The target is a DUF1659 domain-containing protein from Eubacteriales: MPIISSGVETEMVVRYQTGTTADGSPVFRQKTFSGLKMDVSDEDLYQAAATLFALLEYPLVSVTRNNRFDLAEE

The starting binder is an antibody Fv with a heavy and a light chain: VH: EVQLVQSGAEVKKPGASVKVSCKASGYTFTDYAIHWVRQAPGQGLEWIGGIRLINGTPIYRRKFQGRVTMTADTSTSTVYMELSSLRSEDTAVYYCARAHHLSLYYWGQGTLVTVSS VL: DVQVTQSPSSLSASVGDRVTITCRSSQSPSRPVQLNIASWYLHKPGKAPQLLIYEDSTRASGVPDRFSGSGSGTDFTLTISSLQPEDFATYYCMQLVPMTYTFGQGTKVEIK

Predicted structure:
């Protein structure tokens, strides 16, 4: 029997800069958004993060997508 | 240690403009955005807009677009909110607040603006 | 436009009671992804609002542990596990949605 992979959910991790240390090194934080649908596009995810942080004091550093799959026999 | 001190109460006629100031201290002024929130009598809190201070870029709630202007003077660490074409429903206490942790962490004392004929 | 609704709009409670307030934002059919972040504020007449909870569930500095926040997506909850005399106030949730902050209409917690 072939093994099939089924997408379960997507998680998005957004890193942003919240300041600098006294010697000029950046300080980062992250926010994780869980339970996102697997069929959402990378473009839509990135755009949602970008517009969410557009007003905030913090530069957006990166957006990481984590997908979860279940593996099972057909 | 972080303080936001606002200008005093104002009384205005309909059709006039008001400019409220918010002087920040206790932190590096350009590191954090300043937002404005108001509360009309008997009403809840209402976000008006905010300004990122690294570049002076404001964003306004759509309802206020065209009537509100937010500016900053980095030399005095002061943010200004100007609301034009005042109506009686603009009577409210206006707060400035500093953004932090994706929320409004530190608040000014509030400025009462009364619009009456 | 996103609407944020709190439930209940008001409640009467006694010292020692457990209080739960909910906060829900409307879905916008034109947005393909709904990313919201909640914060909770306490407001007493004549004072500036005070931040209680940020980033959904994190207590602000100096906030007692009887206050807790939970939820995700568009639905969030503030719980006060045992009301104290100083907790009688109006509570607001605020959701950060793309390009805006939106407050709920408030929940007045009154002494019974």
């Amino acid at each position: 029997m072939p093994i099939i992979s089924s997408g379960v959910e997507t998680e998005m991790v957004v890193r942003y800069q919240t300041g600098t240390t006294a010697d000029g090194s950046p300080v980062f934080r992250q926010k994780t958004f869980s339970g996102l649908k697997m069929d959402v596009s990378d473009e839509d995810l990135y755009q949602a993060a970008a517009t969410l942080f557009a007003l905030l004091e913090y530069p957006l550093v990166s957006v990481t997508r984590n997908n979860r799959f279940d593996l099972a026999e057909e | 240690e972080v303080q936001l001190v606002q200008s005093g109460a104002e009384v205005k006629k309909p059709g006039a403009s008001v400019k409220v100031s918010c002087k920040a201290s206790g932190y590096t002024f350009t590191d954090y955005a300043i937002h404005w929130v108001r509360q009309a009598p008997g009403q809840g809190l209402e976000w008006i807009g905010g300004i990122r201070l690294i570049n002076g870029t404001p964003i306004y709630r759509r309802k206020f677009q065209g009537r509100v202007t937010m500016t900053a003077d980095t030399s005095t660490s002061t943010v200004y909110m100007e609301l034009s074409s005042l109506r009686s429903e603009d009577t409210a206490v206006y707060y400035c607040a500093r953004a932090h942790h994706l929320s409004l962490y530190y608040w000014g004392q509030g400025t009462l603006v009364t619009v009456s004929s | 436009d996103v609407q944020v609704t709190q439930s209940p709009s008001s409640l009467s409670a006694s010292v020692g009671d457990r209080v739960t307030i909910t906060c829900r934002s409307s879905q916008s059919p034109s947005r393909p992804v709904q990313l919201n972040i909640a914060s909770w504020y306490l407001h007493k007449p004549g004072k500036a609002p005070q931040l209680l909870i940020y980033e959904d569930s994190t207590r602000a500095s100096g906030v007692p542990d009887r206050f807790s926040g939970s939820g995700s997506g568009t639905d969030f909850t503030l719980t006060i596990s045992s009301l104290q005399p100083e907790d009688f106030a109006t509570y607001y949730c605020m959701q950060l949605v793309p390009m805006t902050y939106t407050f709920g209409q408030g929940t007045k917690v009154e002494i019974k």

The site centers on a target helix running through Asp44, Ala48, Leu52 and Leu55. A loop carrying Leu56, Glu57 and Tyr58 follows it, and nearby strands contribute Met12, Tyr16, Arg29, Lys31 and Phe33. The light chain lies along the helix and strands, while the heavy chain mainly covers the helix end and the loop.

None of these binders has been made or tested, so every structure and outcome is computed rather than measured. Binder residues are labelled heavy or light and numbered sequentially along each chain, not by an antibody scheme; other residues are the target's. Each step is compared with the template, the best design so far.

Light Leu35, in CDR-L1, rests against the target's Met12, Phe33 and Ala48. Hypothetically, would light L35I make this binder worse or better at binding?

Result: Better, by prediction, and the swap enters the template. The isoleucine keeps Phe33 and trades the other contacts for Leu52, while heavy Asp31 gains hydrogen bonds to Thr20 and Tyr58. Branching nearer the backbone may suit this hydrophobic gap between strand and helix.

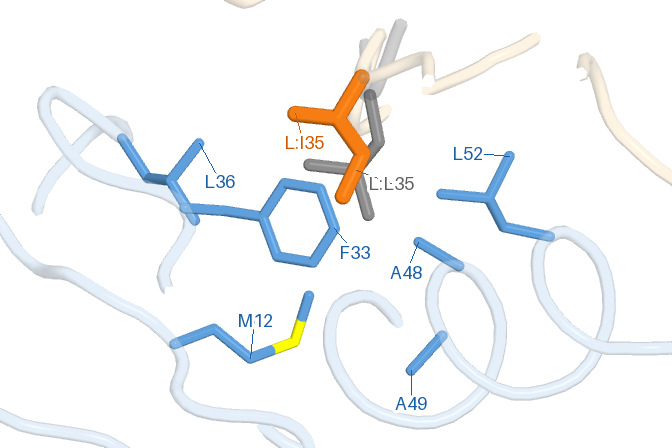
Light L35I, with the old side chain gray, the new one orange, and target residues including Met12, Phe33, Ala48 and Leu52 blue. Here and below, any dashes link polar atoms that lie close in one sampled model; the text goes by what most predictions agree on, which may be fewer bonds.

Heavy Thr30, in CDR-H1, only grazes Glu57. What happens to affinity when heavy T30R is introduced?

Result: Predicted affinity holds steady, and the template stays. The arginine also just grazes Glu57, probably too peripheral for the opposite charges to pair.

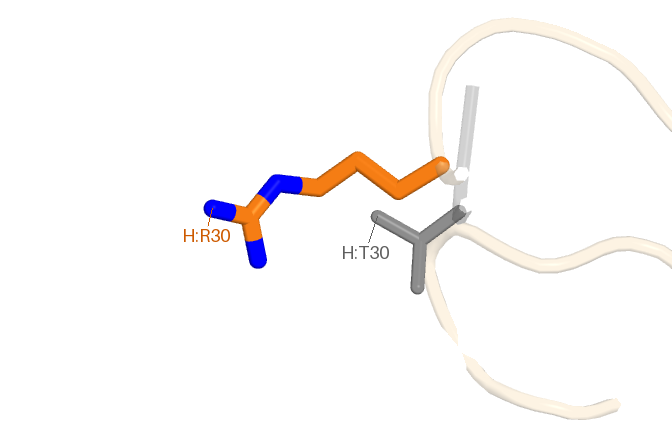
Heavy T30R, with no target residue close enough to draw.

Light Thr100, in CDR-L3, brushes Leu55. Would the binder bind better or worse after light T100S?

Result: Neither, it is expected to be similar, so threonine stays. Serine makes the same faint contact, suggesting that the missing methyl group does little.

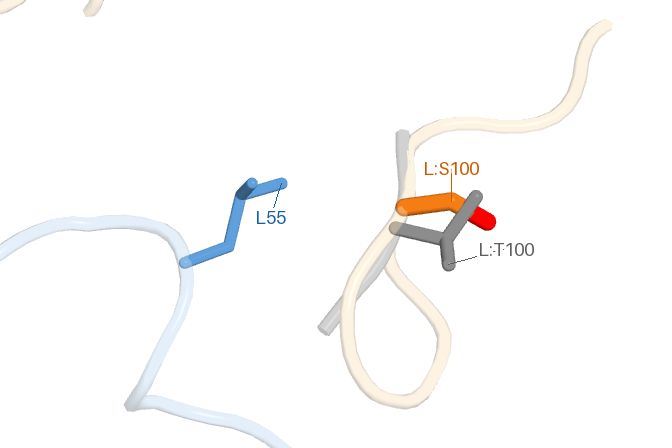
Light T100S beside target Leu55.

In CDR-L3, light Val97 skims Leu52, light Met99 touches Ala54 and shares a backbone hydrogen bond with Thr51, and light Tyr101 leans on Leu55. Do light V97T, M99G and Y101F together weaken binding?

Result: No, they are predicted to strengthen it, and all three join the template. The threonine and glycine touch the helix only faintly, the Thr51 bond is gone, and the phenylalanine keeps Leu55. Heavy His35 now meets Leu55 and hydrogen-bonds to its backbone, while heavy Asp31 loses its bonds to Thr20 and Tyr58. A trimmer loop may let the helix settle differently, but no single swap can take the credit.

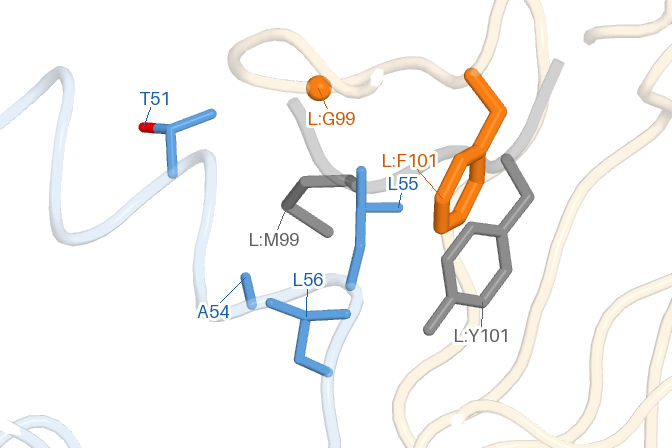
Light M99G and Y101F with target Thr51, Ala54, Leu55 and Leu56.

Light Asn36, in CDR-L1, hardly reaches Phe33. Does light N36A tend to improve or spoil binding?

Result: It seems to do neither in the prediction, and is set aside. Alanine is just as marginal, though light Ile37 picks up Leu52. The amide appears dispensable.

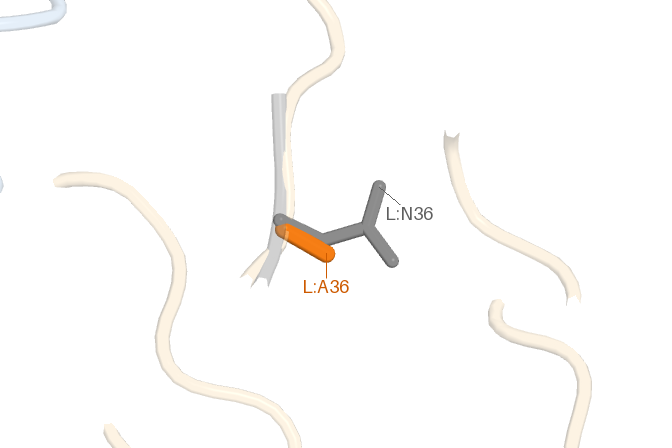
Light N36A, with no target residue within drawing range.

Heavy Arg52, in CDR-H2, touches Ala54 and hydrogen-bonds to the backbone of Phe53 and Leu56. What is the impact of heavy R52I on binding strength?

Result: Computed binding strength is unaffected, so arginine remains. Isoleucine lies against Leu55 and Glu57, and the backbone of heavy Ala33 bonds to Glu57. These gains may offset the lost hydrogen bonds.

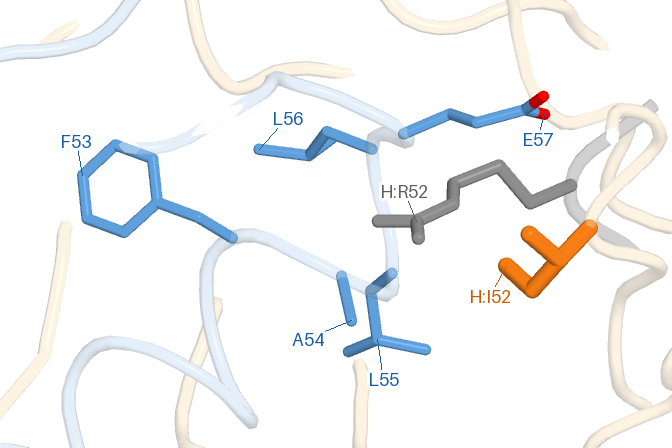
Heavy R52I with the target stretch from Phe53 to Glu57.

The template thus still has heavy Arg52 bonded to the backbone at the helix end. Would heavy R52Y make this binder worse or better?

Result: Worse, as modelled, and the swap is dropped. Tyrosine contacts Ala54, Leu55 and Glu57 without replacing the arginine's hydrogen bonds. Since isoleucine loses those too, the likelier problem is fitting a broad, rigid ring here.

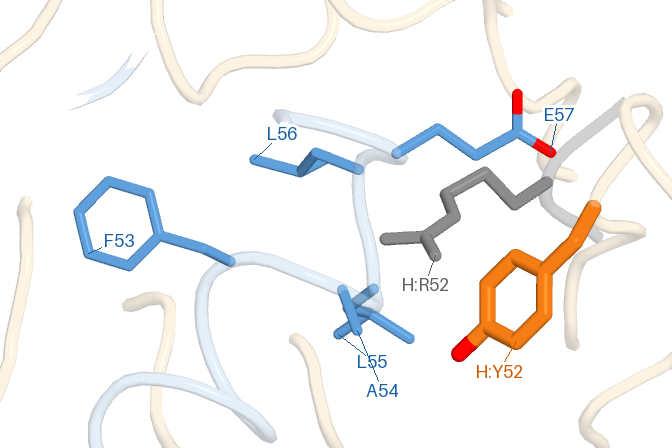
Heavy R52Y with target residues including Ala54, Leu55 and Glu57.

Heavy Ala33 sits at the fringe of Leu55, Leu56 and Glu57, heavy Arg52 holds the helix end, and light Pro98 lies on Ala48, Thr51 and Leu52. What happens to affinity with heavy A33I, heavy R52S and light P98V?

Result: Modelled affinity holds steady, and none is kept. The isoleucine presses on Leu55 and Leu56, the serine finds no lasting contact, and the valine keeps Ala48 and Thr51 but loses Leu52. Gains and losses may cancel.

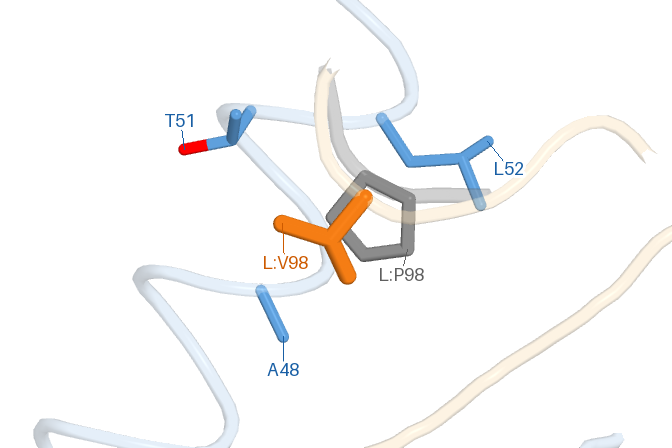
Light P98V with target Ala48, Thr51 and Leu52.

Light Asp56, in CDR-L2, forms a salt bridge with Lys31. Would the binder bind better or worse after light D56Y?

Result: Neither, by prediction, so the template is unchanged. Tyrosine has no stable partner, but light Glu55 takes up a salt bridge with Lys31, which plausibly covers the loss.

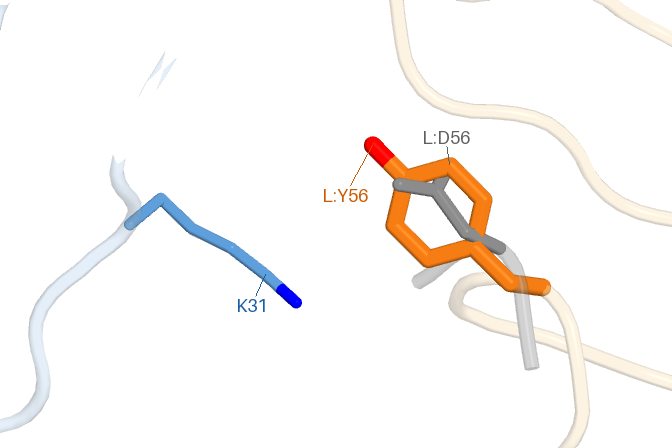
Light D56Y beside target Lys31.

Heavy R52T removes the arginine's backbone bonds to Phe53 and Leu56 in favor of a short polar side chain. Does it weaken binding?

Result: No, computed binding looks unaffected, and the template stands. Threonine touches Glu57, which also bonds to the backbone of heavy Leu53. As with isoleucine, a compact residue seems to let its neighbors compensate.

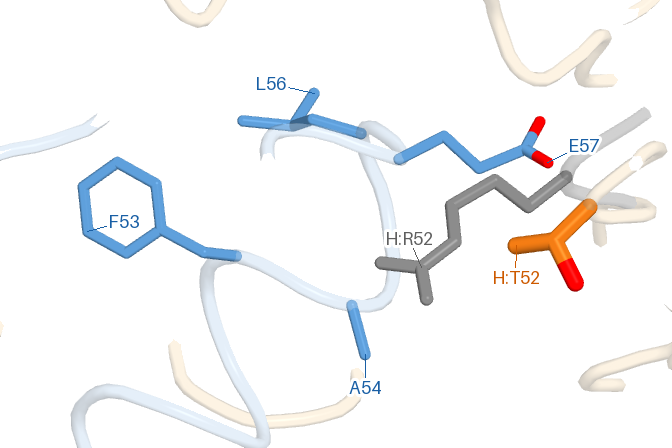
Heavy R52T with target Phe53, Ala54, Leu56 and Glu57.

Light Ile37, in CDR-L1, sits against Lys31 and Phe33. Does light I37V tend to improve or spoil binding?

Result: It is predicted to do neither, and isoleucine stays. The shorter valine keeps Phe33 but lets go of Lys31. New hydrogen bonds from the heavy backbone to Glu57 may make up the difference.

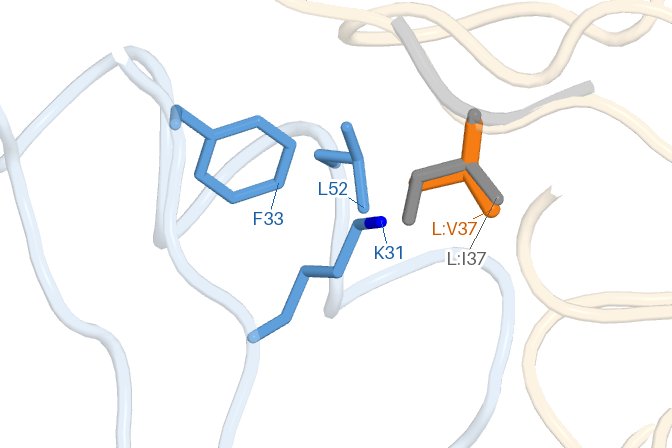
Light I37V with target Lys31, Phe33 and Leu52.

Light Thr97, in CDR-L3, skirts Leu52 and Leu55. How does light T97A affect binding strength?

Result: Predicted strength is unaffected, so threonine is retained. Alanine makes the same glancing contacts and nothing else shifts, suggesting that the hydroxyl adds little.

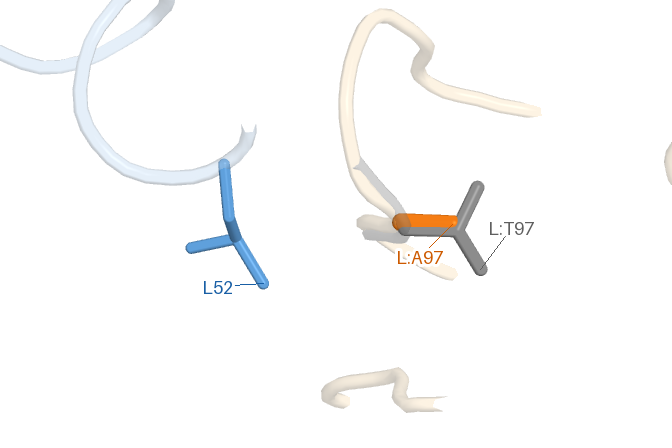
Light T97A beside target Leu52.

Heavy Asp31, in CDR-H1, now only brushes Glu57. Would reversing its charge with heavy D31R make this binder worse or better?

Result: Neither better nor worse, as computed, and the swap is left out. Arginine forms no salt bridge with Glu57, so charge probably counts for little at this edge.

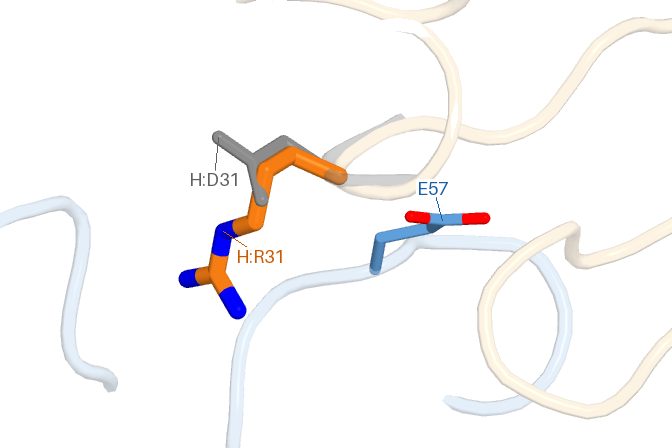
Heavy D31R near target Glu57.

Heavy His100, in CDR-H3, hydrogen-bonds to Tyr58. What happens to affinity when heavy H100A is introduced?

Result: Affinity is expected to hold steady, and histidine stays. Alanine scarcely reaches Tyr58, but the backbones of heavy Ala33, heavy Leu53 and heavy Ile54 gain bonds to Glu57. The histidine's bond seems replaceable.

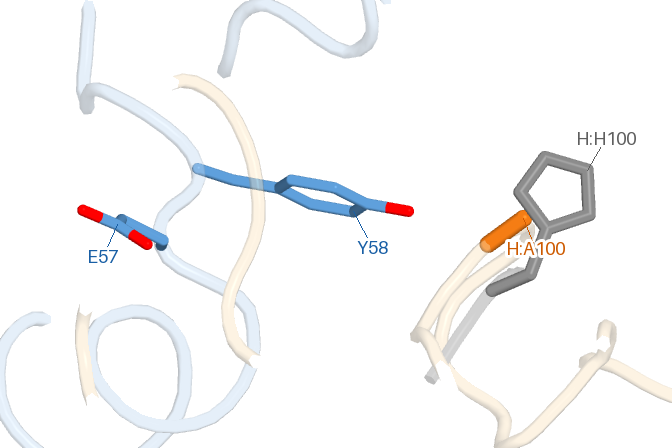
Heavy H100A with target Glu57 and Tyr58.

Heavy His35 touches Leu55 and bonds to its backbone, light Ile37 meets Lys31 and Phe33, and light Pro98 covers Ala48, Thr51 and Leu52. Would the binder bind better or worse after heavy H35F, light I37H and light P98S?

Result: Far worse, the prediction suggests, and the template stands. The complex cannot be modelled reliably, so there are no new contacts to read. Phenylalanine cannot make histidine's hydrogen bond, and both light swaps bring polar groups to largely hydrophobic surface. Any of these could be responsible.

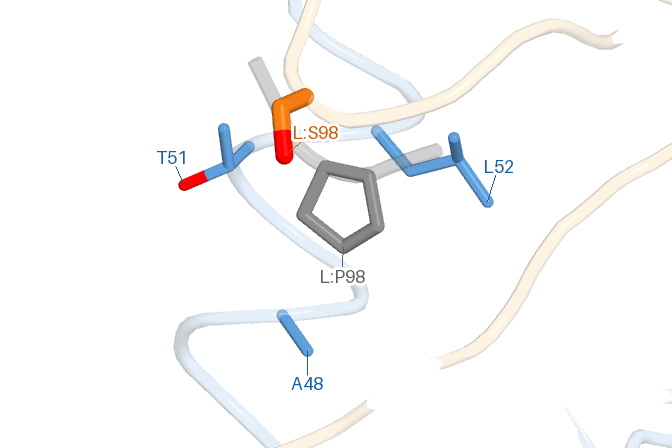
Light P98S with target Ala48, Thr51 and Leu52.

Heavy Asp31 remains at the margin of Glu57. Does the hydrophobic swap heavy D31I weaken binding?

Result: No, modelled binding looks unaffected, and aspartate is kept. Isoleucine is equally remote. Acidic, basic and nonpolar residues fare alike here, presumably because none engages the target.

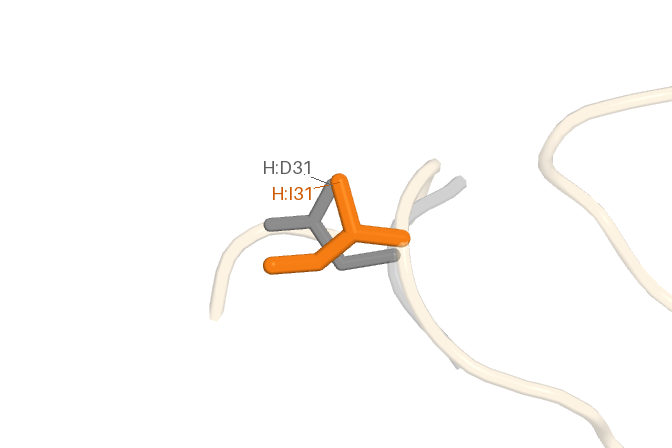
Heavy D31I, with no target residue near enough to show.

Heavy Ala99, in CDR-H3, just reaches Leu56 and Glu57. Does heavy A99T tend to improve or spoil binding?

Result: It is predicted to improve it, and the swap joins the template. Threonine nestles against Leu56 and hydrogen-bonds to Glu57, although heavy His100 loses its bond to Tyr58. With both a methyl and a hydroxyl, it seems well matched to adjacent greasy and acidic residues.

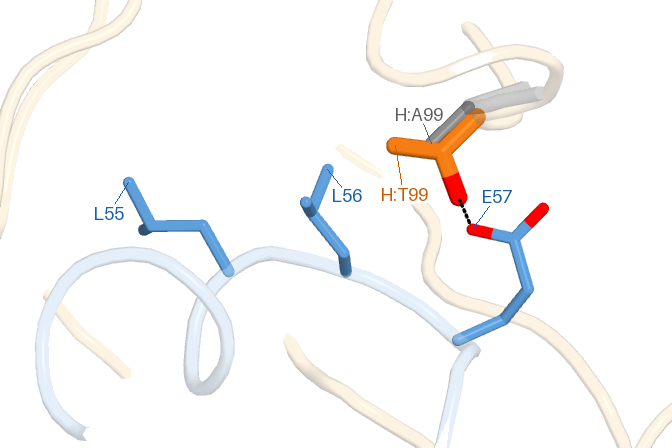
Heavy A99T with target Leu55, Leu56 and Glu57.

Light Val33 tucks among Leu36, Asp44, Leu45 and Ala48, light Leu96 spans Leu52 and Leu56, and light Pro98 rests on Ala48, Thr51 and Leu52. What is the combined impact of light V33L, L96I and P98H on binding strength?

Result: Predicted strength decreases sharply, and all three are discarded. The leucine gains Val40 but loses Leu36 and Asp44, the isoleucine keeps only Leu52, and the histidine merely grazes Thr51. Heavy Thr99 also slips off Leu56, and heavy His101 loses a hydrogen bond to Arg29. The close fit along the helix is probably disrupted, though the swaps' effects cannot be separated.

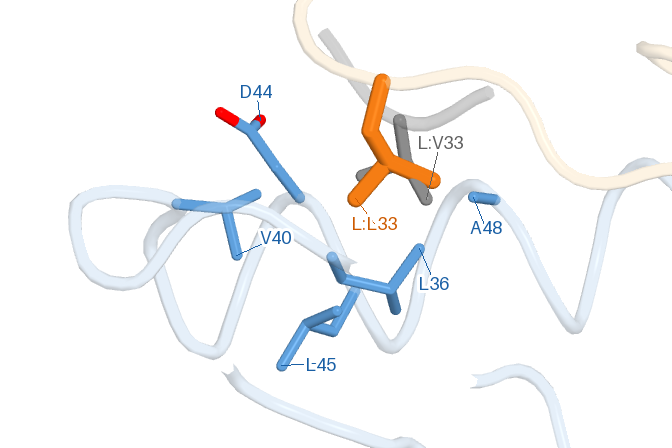
Light V33L with target Leu36, Val40, Asp44, Leu45 and Ala48.

The best design carries heavy A99T with light L35I, V97T, M99G and Y101F. Its interface is modelled with confidence, and it is predicted to bind far better than the start: VH: EVQLVQSGAEVKKPGASVKVSCKASGYTFTDYAIHWVRQAPGQGLEWIGGIRLINGTPIYRRKFQGRVTMTADTSTSTVYMELSSLRSEDTAVYYCARTHHLSLYYWGQGTLVTVSS VL: DVQVTQSPSSLSASVGDRVTITCRSSQSPSRPVQINIASWYLHKPGKAPQLLIYEDSTRASGVPDRFSGSGSGTDFTLTISSLQPEDFATYYCMQLTPGTFTFGQGTKVEIK

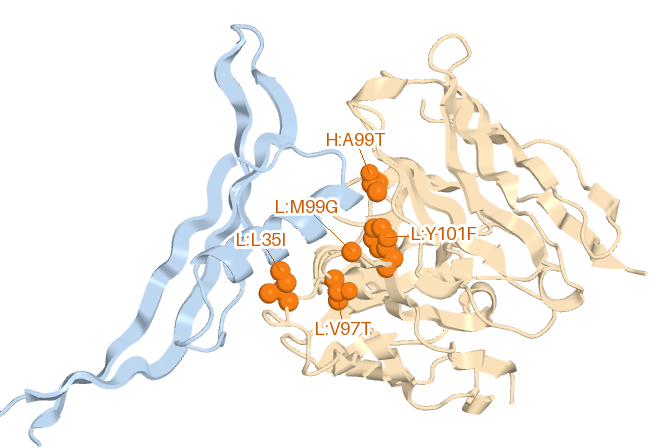
The final complex, with the target pale blue, the binder pale orange and side chains that differ from the start as orange spheres.

The predictions favor a binder that covers the target's helix and neighboring strands with snug nonpolar side chains. Light Val33 sits by Leu45 and Ala48, light Ile35 bridges Phe33 and Leu52, and light Leu96 and light Pro98 flank Leu52. Light Phe101, heavy Trp47, heavy Ile59 and the hydrogen-bonding heavy His35 surround Leu55. Glycine at light 99 is favored as part of a group of swaps.

At the target's loop, the predictions favor a small side chain that both packs and hydrogen-bonds, threonine at heavy 99, with heavy Leu102 against Tyr16, Phe53 and Tyr58. Acidic light Glu55 and light Asp56 face Arg29 and Lys31, though the aspartate looks replaceable. Little is expected from changing charge at heavy 30 or 31. The things to avoid are tyrosine at heavy 52 and the combinations that put a polar residue at light 98 while reshaping other close contacts.